# Designing a minibinder against Bacillus subtilis probable flavodoxin 1

The target is probable flavodoxin 1 from Bacillus subtilis.

Target sequence: MAKALITYASMSGNTEDIAFIIKDTLQEYELDIDCVEINDMDASCLTSYDYVLIGTYTWGDGDLPYEAEDFFEEVKQIQLNGLKTACFGSGDYSYPKFCEAVNLFNVMLQEAGAAVYQETLKIELAPETDEDVESCRAFARGFLAWADYMNKEKIHVS

Starting binder: NEADLTPAEARAARAARNRKRGEKLLPLGERALAEMLREGDASEDRLRMVREAIRILRYFLAHPEDVPPSDGPNESILQ

The predicted pose of the binder on its target:
């Protein structure tokens, strides 16, 4: 059974709400899912998963939350070797650089050698509307479909 | 299964998770600030942001009914 990790940073629960919708959506599939707060996550364990989704909010002037900084720097040092990943997060339009921490993780994962899903999920505050919830579900399903396609392609190249 | 919770139970469960998280994040923030000050290489903006996060977490833990509206800092709560 394929293993999926959802790991996230959240303070007031907005990013956590997104993570839980993704988890509930992915539970419809044959997956062994771990959902772990980023400050409890050991970066060296990422390579034990088939799929990794990372959620974050944005702090200050487009910065990572402080509790995600060590994880971020440690993952930079790992060769992810095509690990299928995606990034999501909650933001607040009243601050500059909406959801910029999501972009920072996205770029870092690419530089660490992950296969990064080209869609990111960025929600203002909590996923409150039916539209927000469906965006979260569509993101989760789209990621898995993309990742499964990528796995079939790699049968022929390595 | 969380789908079986009433709205009130779901709100209470979310509040409990937020409180447990705040109790973990506050000492992490305090440690991060101490390390930044000891190393001396953090910008004033970075120091200000971590101090603000600590202030928000202390306020939230002291006033559990006043959960911040966003995951980021919200100075309007702490006026």

All structures and binding effects here are computed rather than measured, so they may be mistaken.

## The two helices and the loop beyond them

Predicted affinity for the target after L25W+L57W is about unchanged. On binder helix 1, Trp25 rests against target Asn39, Tyr66 and Glu67 but lacks leucine's backbone hydrogen bond to Tyr66. On helix 2, Trp57 meets target Met11 as leucine does. The extra bulk brings no evident benefit, and the starting binder remains the reference, the design to beat.

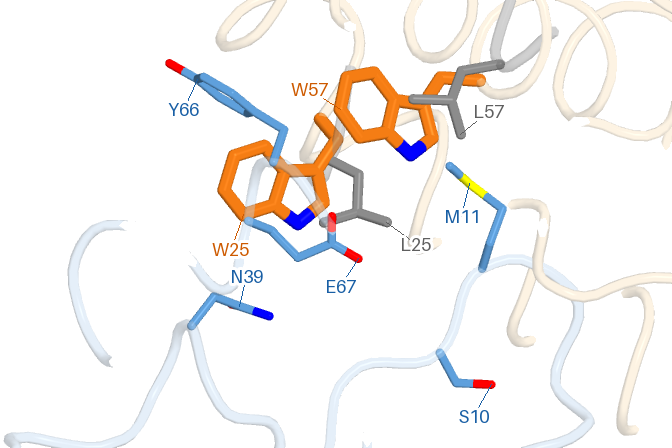
L25W+L57W near target Met11, Asn39, Tyr66 and Glu67, with old side chains gray, new ones orange and target residues blue. Here and below, any dashes link polar atoms that lie close in one sampled model; the text counts only contacts that most of the models share.

Next comes R14H+R21S+S70Y+G72V. Predicted affinity worsens sharply, and the design cannot be placed reliably on the target. In the reference, Arg14 forms a salt bridge with target Asp17, and Arg21 with target Glu16 and Glu37. Removing both charges is a plausible cause, although the two loop substitutions may contribute.

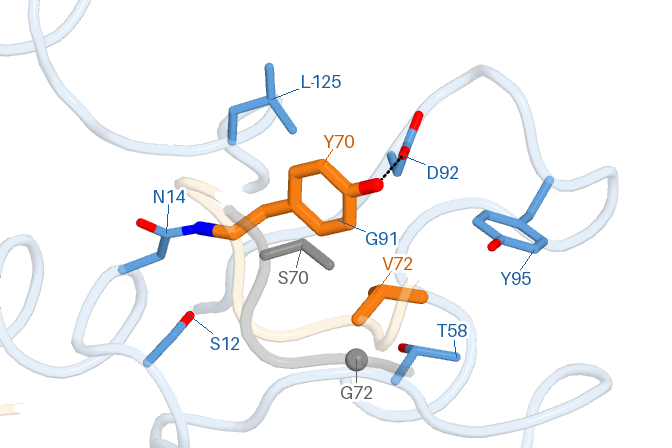
S70Y+G72V near target Ser12, Thr58, Asp92 and Tyr95.

Computationally, the binder carrying N1S+A32L+M49Q+L57Y binds more favorably than the reference and replaces it. Leu32 on helix 1 reaches target Tyr66, which alanine does not, and binder Leu28 joins it there. Gln49 and Tyr57 keep their predecessors' contacts, while Ser1 has no steady partner. Better hydrophobic cover for the target's ring may explain the gain, though no substitution is isolated.

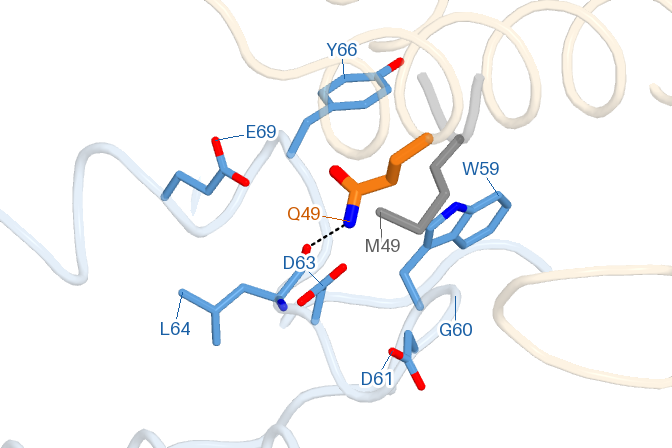
M49Q beside target Trp59, Asp63 and Leu64.

With A8E+R14K+E75P applied, binding is predicted to be enhanced, and this design becomes the reference. Lys14 gives up arginine's hydrogen bonds to the target backbone but still engages target Asn14 and Asp17. In the loop, Pro75 lies against target Tyr95 in place of a backbone hydrogen bond, and proline often suits an aromatic neighbor. Glu8 makes no lasting contact. The credit cannot be divided among them.

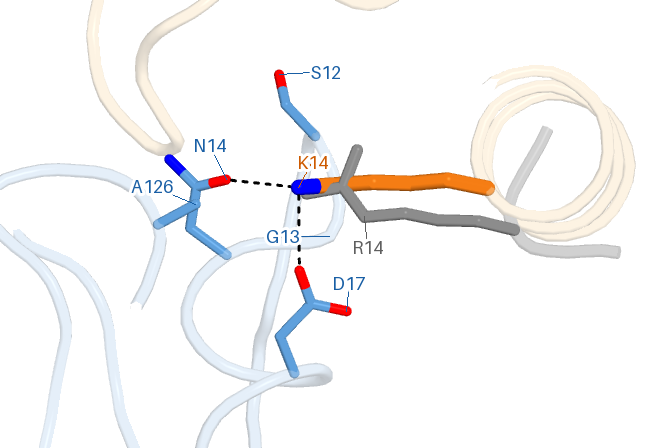
R14K beside target Gly13, Asn14 and Asp17.

Here's what A53M+F60I+P73Y+P75M does: it leaves predicted affinity about level, so the reference stays. Met53 touches target Trp59 and Tyr66 just as alanine does. Ile60 only grazes target Met11, and Tyr73 and Met75 largely lose the prolines' contacts with target Tyr95. New contacts from binder Arg46 and Gln49 to target Tyr66 may compensate.

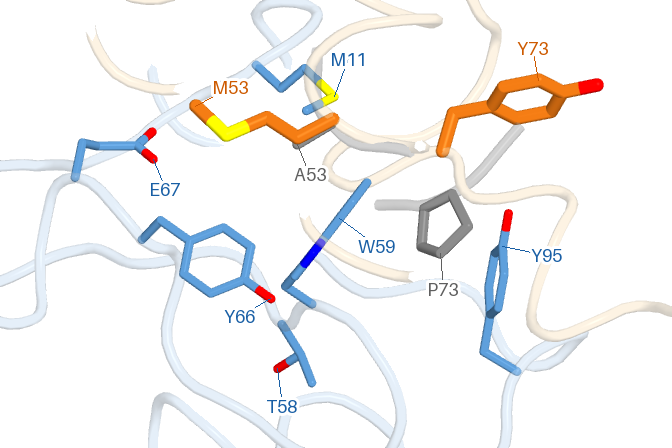
A53M+P73Y near target Trp59, Tyr66 and Tyr95.

## The charged face of helix 1

Modelled affinity after R21S+L25K+E52D+Y57I is greatly reduced. Ser21 hydrogen-bonds to target Glu37 but cannot reproduce arginine's salt bridges to Glu16 and Glu37. Lys25 gains a salt bridge to target Glu67, Ile57 loses a hydrogen bond to it, and Asp52 stays peripheral. This second setback involving R21S suggests that position 21 needs a long, positive side chain.

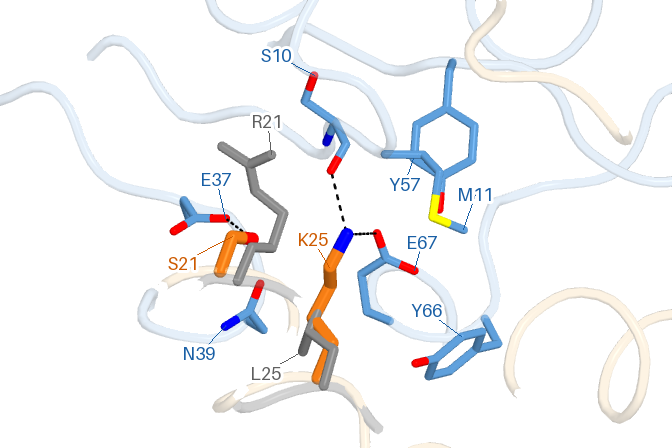
R21S+L25K near target Ser10, Glu37 and Glu67.

The next design carries K14Q+P68Y+P69Y+P73I. Predicted affinity falls steeply. Neutral Gln14 finds hydrogen bonds to target Ser12 and Glu16 but loses the salt bridge to Asp17. In the loop, Tyr68 has no stable partner, the backbone at 69 switches from target Asn14 to Ser12, and Ile73 still meets target Trp59. Lost charge and lost proline rigidity could both matter.

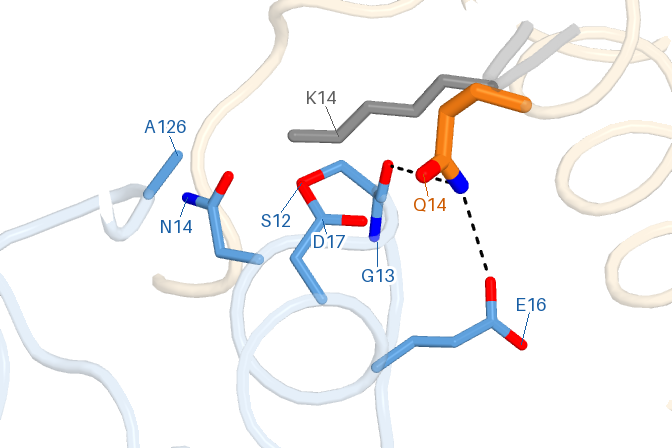
K14Q beside target Ser12, Asn14, Glu16 and Asp17.

Computationally, the binder carrying A10R+K24R binds comparably to the reference and is not kept. Arg24 pairs with target Asp40 just as lysine does, and Arg10 finds nothing steady to hold. Either positive side chain appears to serve at position 24.

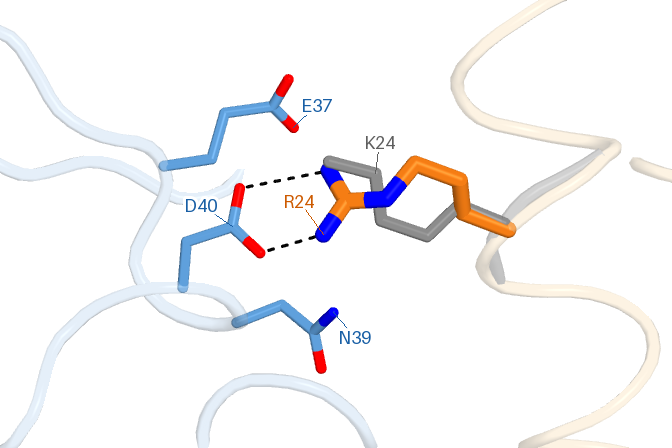
K24R beside target Glu37, Asn39 and Asp40.

## The loop and its neighbors on the helices

With G29V+P73V applied, binding is expected to weaken. Val29 on helix 1 presses against target Tyr66, but nearby binder Leu25 loses its contacts with target Asn39, Tyr66 and Glu67. Val73 keeps target Tyr95 and lets go of Trp59. A side chain at 29 may wedge the helix away from a surface that glycine approaches closely.

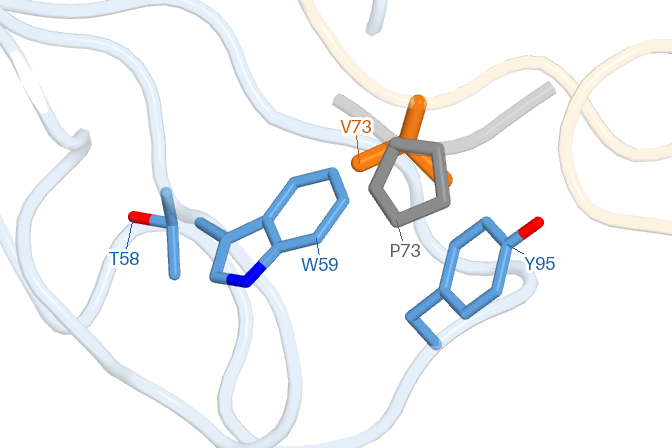
P73V beside target Thr58, Trp59 and Tyr95.

Here's what R48Q+F60L+S70P does: it lowers predicted affinity. Ser70 hydrogen-bonds to target Asp92 and, through its backbone, to Ser12. Proline, with neither a hydroxyl nor an amide hydrogen, merely rests on target Asp92 and Leu125. Leu60 keeps target Met11 but loses Ser12, and position 48 lies outside the interface. The missing hydrogen bonds are a likely cost.

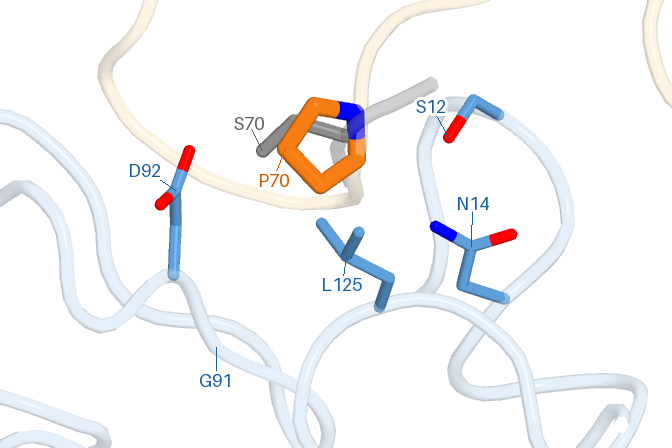
S70P beside target Ser12, Asp92 and Leu125.

Computed affinity after R46K+V67P+S70G is reduced. Lys46 preserves the salt bridge to target Glu69, while Pro67 loses a glancing contact with target Ser12. Gly70 retains the backbone bond to that serine but has no side chain to offer target Asp92, which again points to the value of the Ser70 hydroxyl.

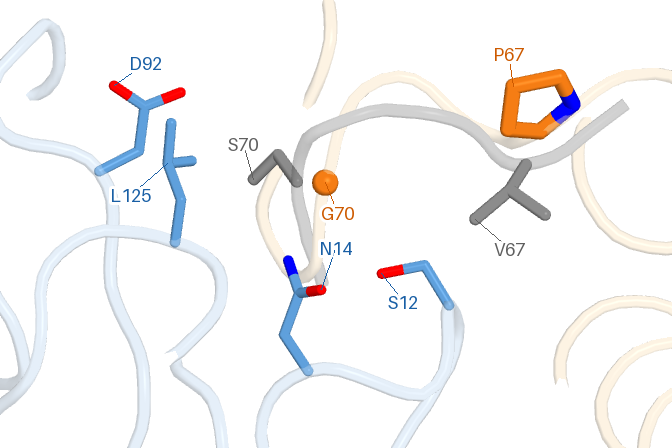
V67P+S70G near target Ser12, Asn14 and Asp92.

Now take S1N+V67P+P75R. Predicted affinity worsens. Arg75 trades proline's packing against target Tyr95 for hydrogen bonds to Ser94, Asn1 only brushes the target, and Pro67 again has no steady partner. New hydrogen bonds need not improve a design, although the loss here could come from either loop substitution.

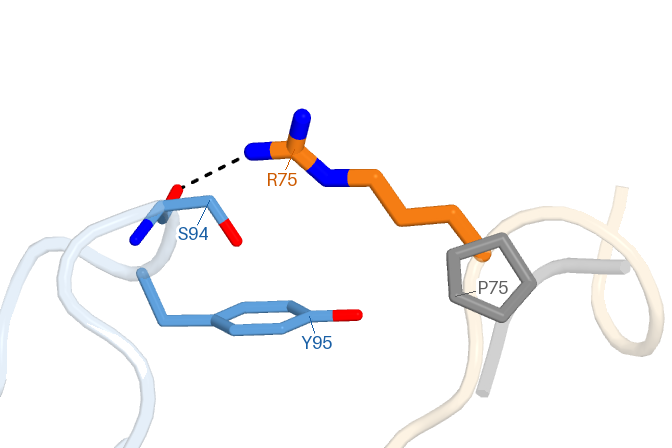
P75R beside target Ser94 and Tyr95.

## The helices along the target's acidic and aromatic residues

Computationally, the binder carrying R46K+F60L binds more favorably and becomes the reference. On helix 2, Lys46 keeps the salt bridge to target Glu69, while Leu60 only skims target Met11, where phenylalanine touches both Met11 and Ser12. Binder Pro68 now settles against target Ser12, but the contacts do not clearly explain the gain. Both substitutions appear earlier in weaker designs, adding suspicion to the accompanying changes at Ser70.

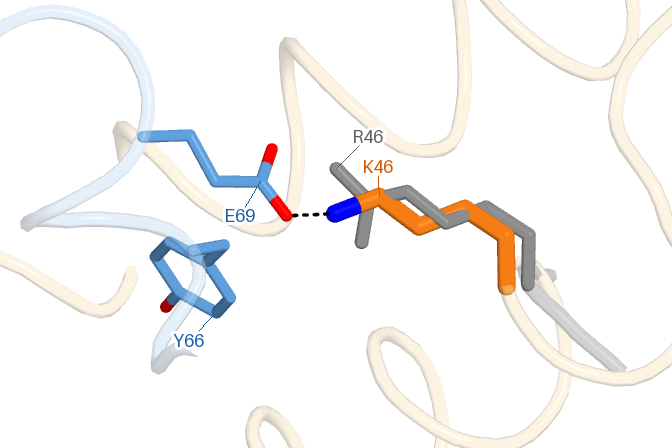
R46K beside target Tyr66 and Glu69.

With K14Y+K24V+L78Y applied, binding is predicted to drop severely, and no dependable bound arrangement emerges. The reference uses Lys14 and Lys24 to pair with target Asp17 and Asp40, whereas Leu78 has no regular contact. Neither tyrosine nor valine can form a salt bridge, so lost charge is the likeliest explanation.

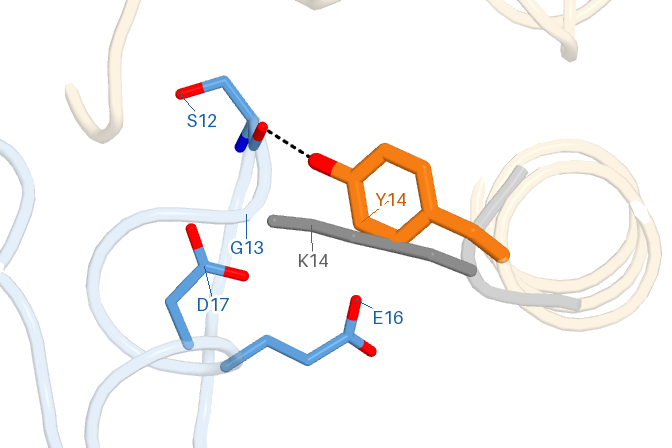
K14Y near target Gly13, Glu16 and Asp17, with the old binder laid onto the new pose.

Here's what R21K+Q49W+E52I+I56M does: it keeps predicted affinity about the same, and the reference stands. Lys21 retains the salt bridge to target Glu16, though not the one to Glu37. Trp49 and Ile52 still lie against target Trp59, and Met56 against target Met11. Lysine seems to preserve enough of the reach and charge that serine lacks at 21.

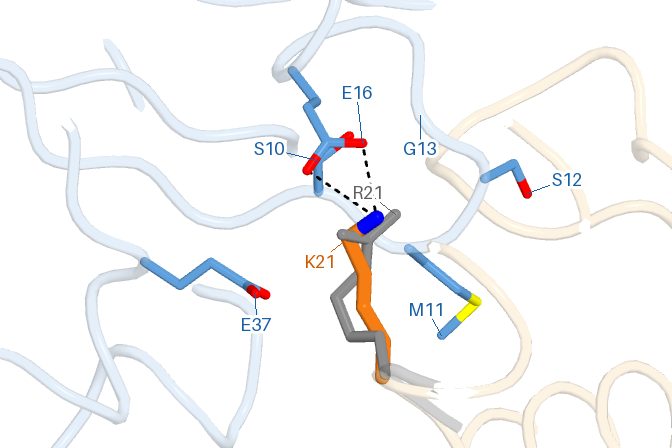
R21K beside target Ser10, Met11, Glu16 and Glu37.

Predicted affinity after Q49M+Y57R+S70F is reduced. Arg57 adds a salt bridge to target Glu67 and hydrogen bonds to the target's Tyr57 and Tyr66, while Met49 holds on to target Trp59. However, Phe70 loses target Asp92, and binder Pro73 and Pro75 come away from target Tyr95. Disruption of the loop may outweigh the additions on helix 2.

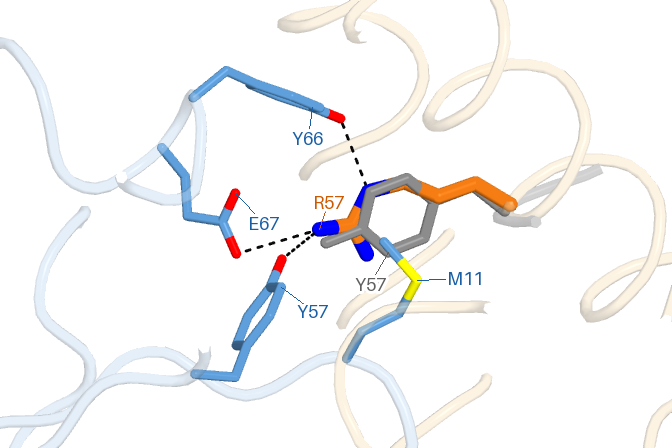
Y57R beside target Met11, Tyr57, Tyr66 and Glu67.

Consider R17Y+E52W. Predicted affinity worsens greatly, and the modelled complex is too uncertain to interpret. In the reference, Arg17 on helix 1 pairs with target Glu16 and lies against Phe20, while Glu52 touches target Trp59. Losing another positive charge fits the earlier pattern, but crowding by Trp52 is also possible.

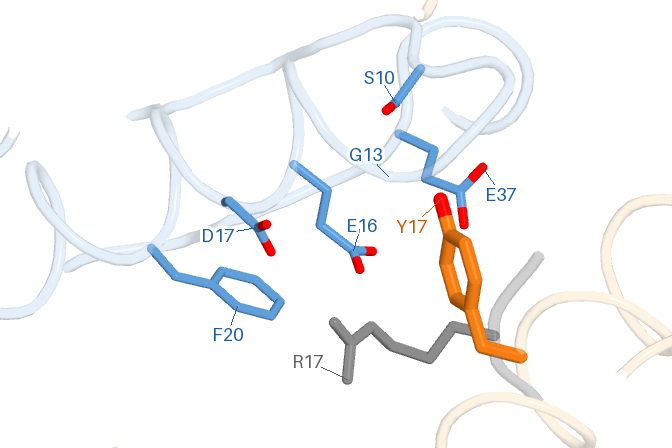
R17Y beside target Glu16, Asp17 and Phe20.

## Around target Trp59 and Tyr66

Computationally, the binder carrying K24H+G29I+Q49M binds less favorably than the reference. His24 loses the salt bridge to target Asp40, and Ile29 replaces glycine's backbone hydrogen bond to target Tyr66 with packing. Met49 still touches target Trp59 but lacks glutamine's hydrogen bonds to Trp59 and Leu64. New salt bridges from binder Lys46 to target Asp61 and Asp63 apparently fail to compensate.

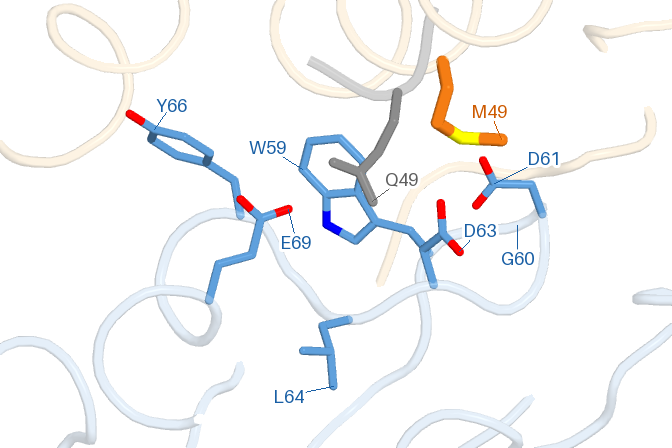
Q49M beside target Trp59, Gly60, Asp61 and Leu64.

With G29K+Y57F+P69V+G72Q applied, binding is expected to be much weaker. Lys29 pairs with target Glu67, yet binder positions 25, 28, 29 and 57 all lose contacts with target Tyr66. Val69 keeps the backbone bond to target Asn14, and Gln72 reaches target Gly60 and Tyr95. Filling the space at either glycine may distort the surrounding fit despite these new contacts.

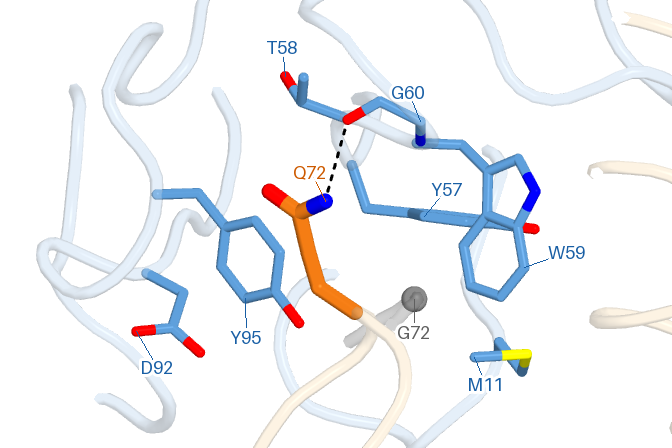
G72Q beside target Trp59, Gly60 and Tyr95.

## The interface as a whole

The best design is the reference established by R46K+F60L. It carries N1S+A8E+R14K+A32L+R46K+M49Q+L57Y+F60L+E75P and is predicted to bind far better than the starting binder, with a confidently modelled interface.

Final binder: SEADLTPEEARAAKAARNRKRGEKLLPLGERLLAEMLREGDASEDKLRQVREAIRIYRYLLAHPEDVPPSDGPNPSILQ

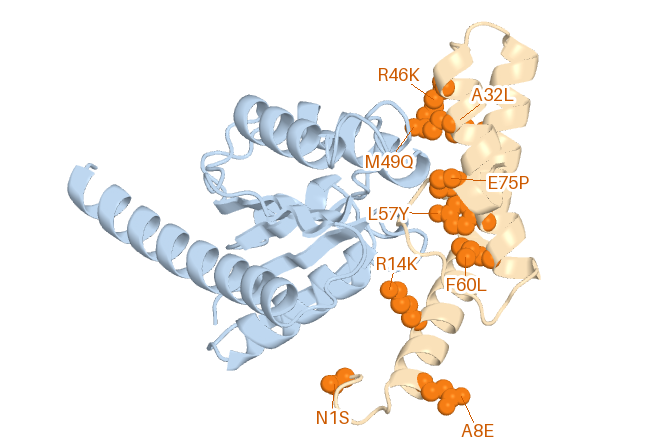
The final complex, with the target pale blue, the binder pale orange and side chains that differ from the start as orange spheres.

The predictions favor long, positive side chains at binder positions 14, 17, 21 and 24, facing target Asp17, Glu16, Glu37 and Asp40, with another at 46 for target Glu69. Lysine and arginine both appear acceptable wherever they are exchanged.

They also favor enclosing target Tyr66 with binder Leu25, Leu28, Gly29, Leu32, Ala53 and Tyr57. Helix 2 covers target Trp59 and Met11 and seems fairly tolerant of different side chains. In the loop, binder Asp71, never substituted, hydrogen-bonds along target Ser10 to Thr15, a stretch suited to a small carboxylate. Binder Ser70 offers its hydroxyl to target Asp92, and Pro73 and Pro75 rest against target Tyr95.

The changes to avoid are neutralizing the positive interface residues of helix 1, replacing Ser70, adding side chains at Gly29 or Gly72, and perhaps placing proline at 67. Each lesson is inferred from combined substitutions, but together the predictions favor keeping these charges and close fits over adding contacts that displace them.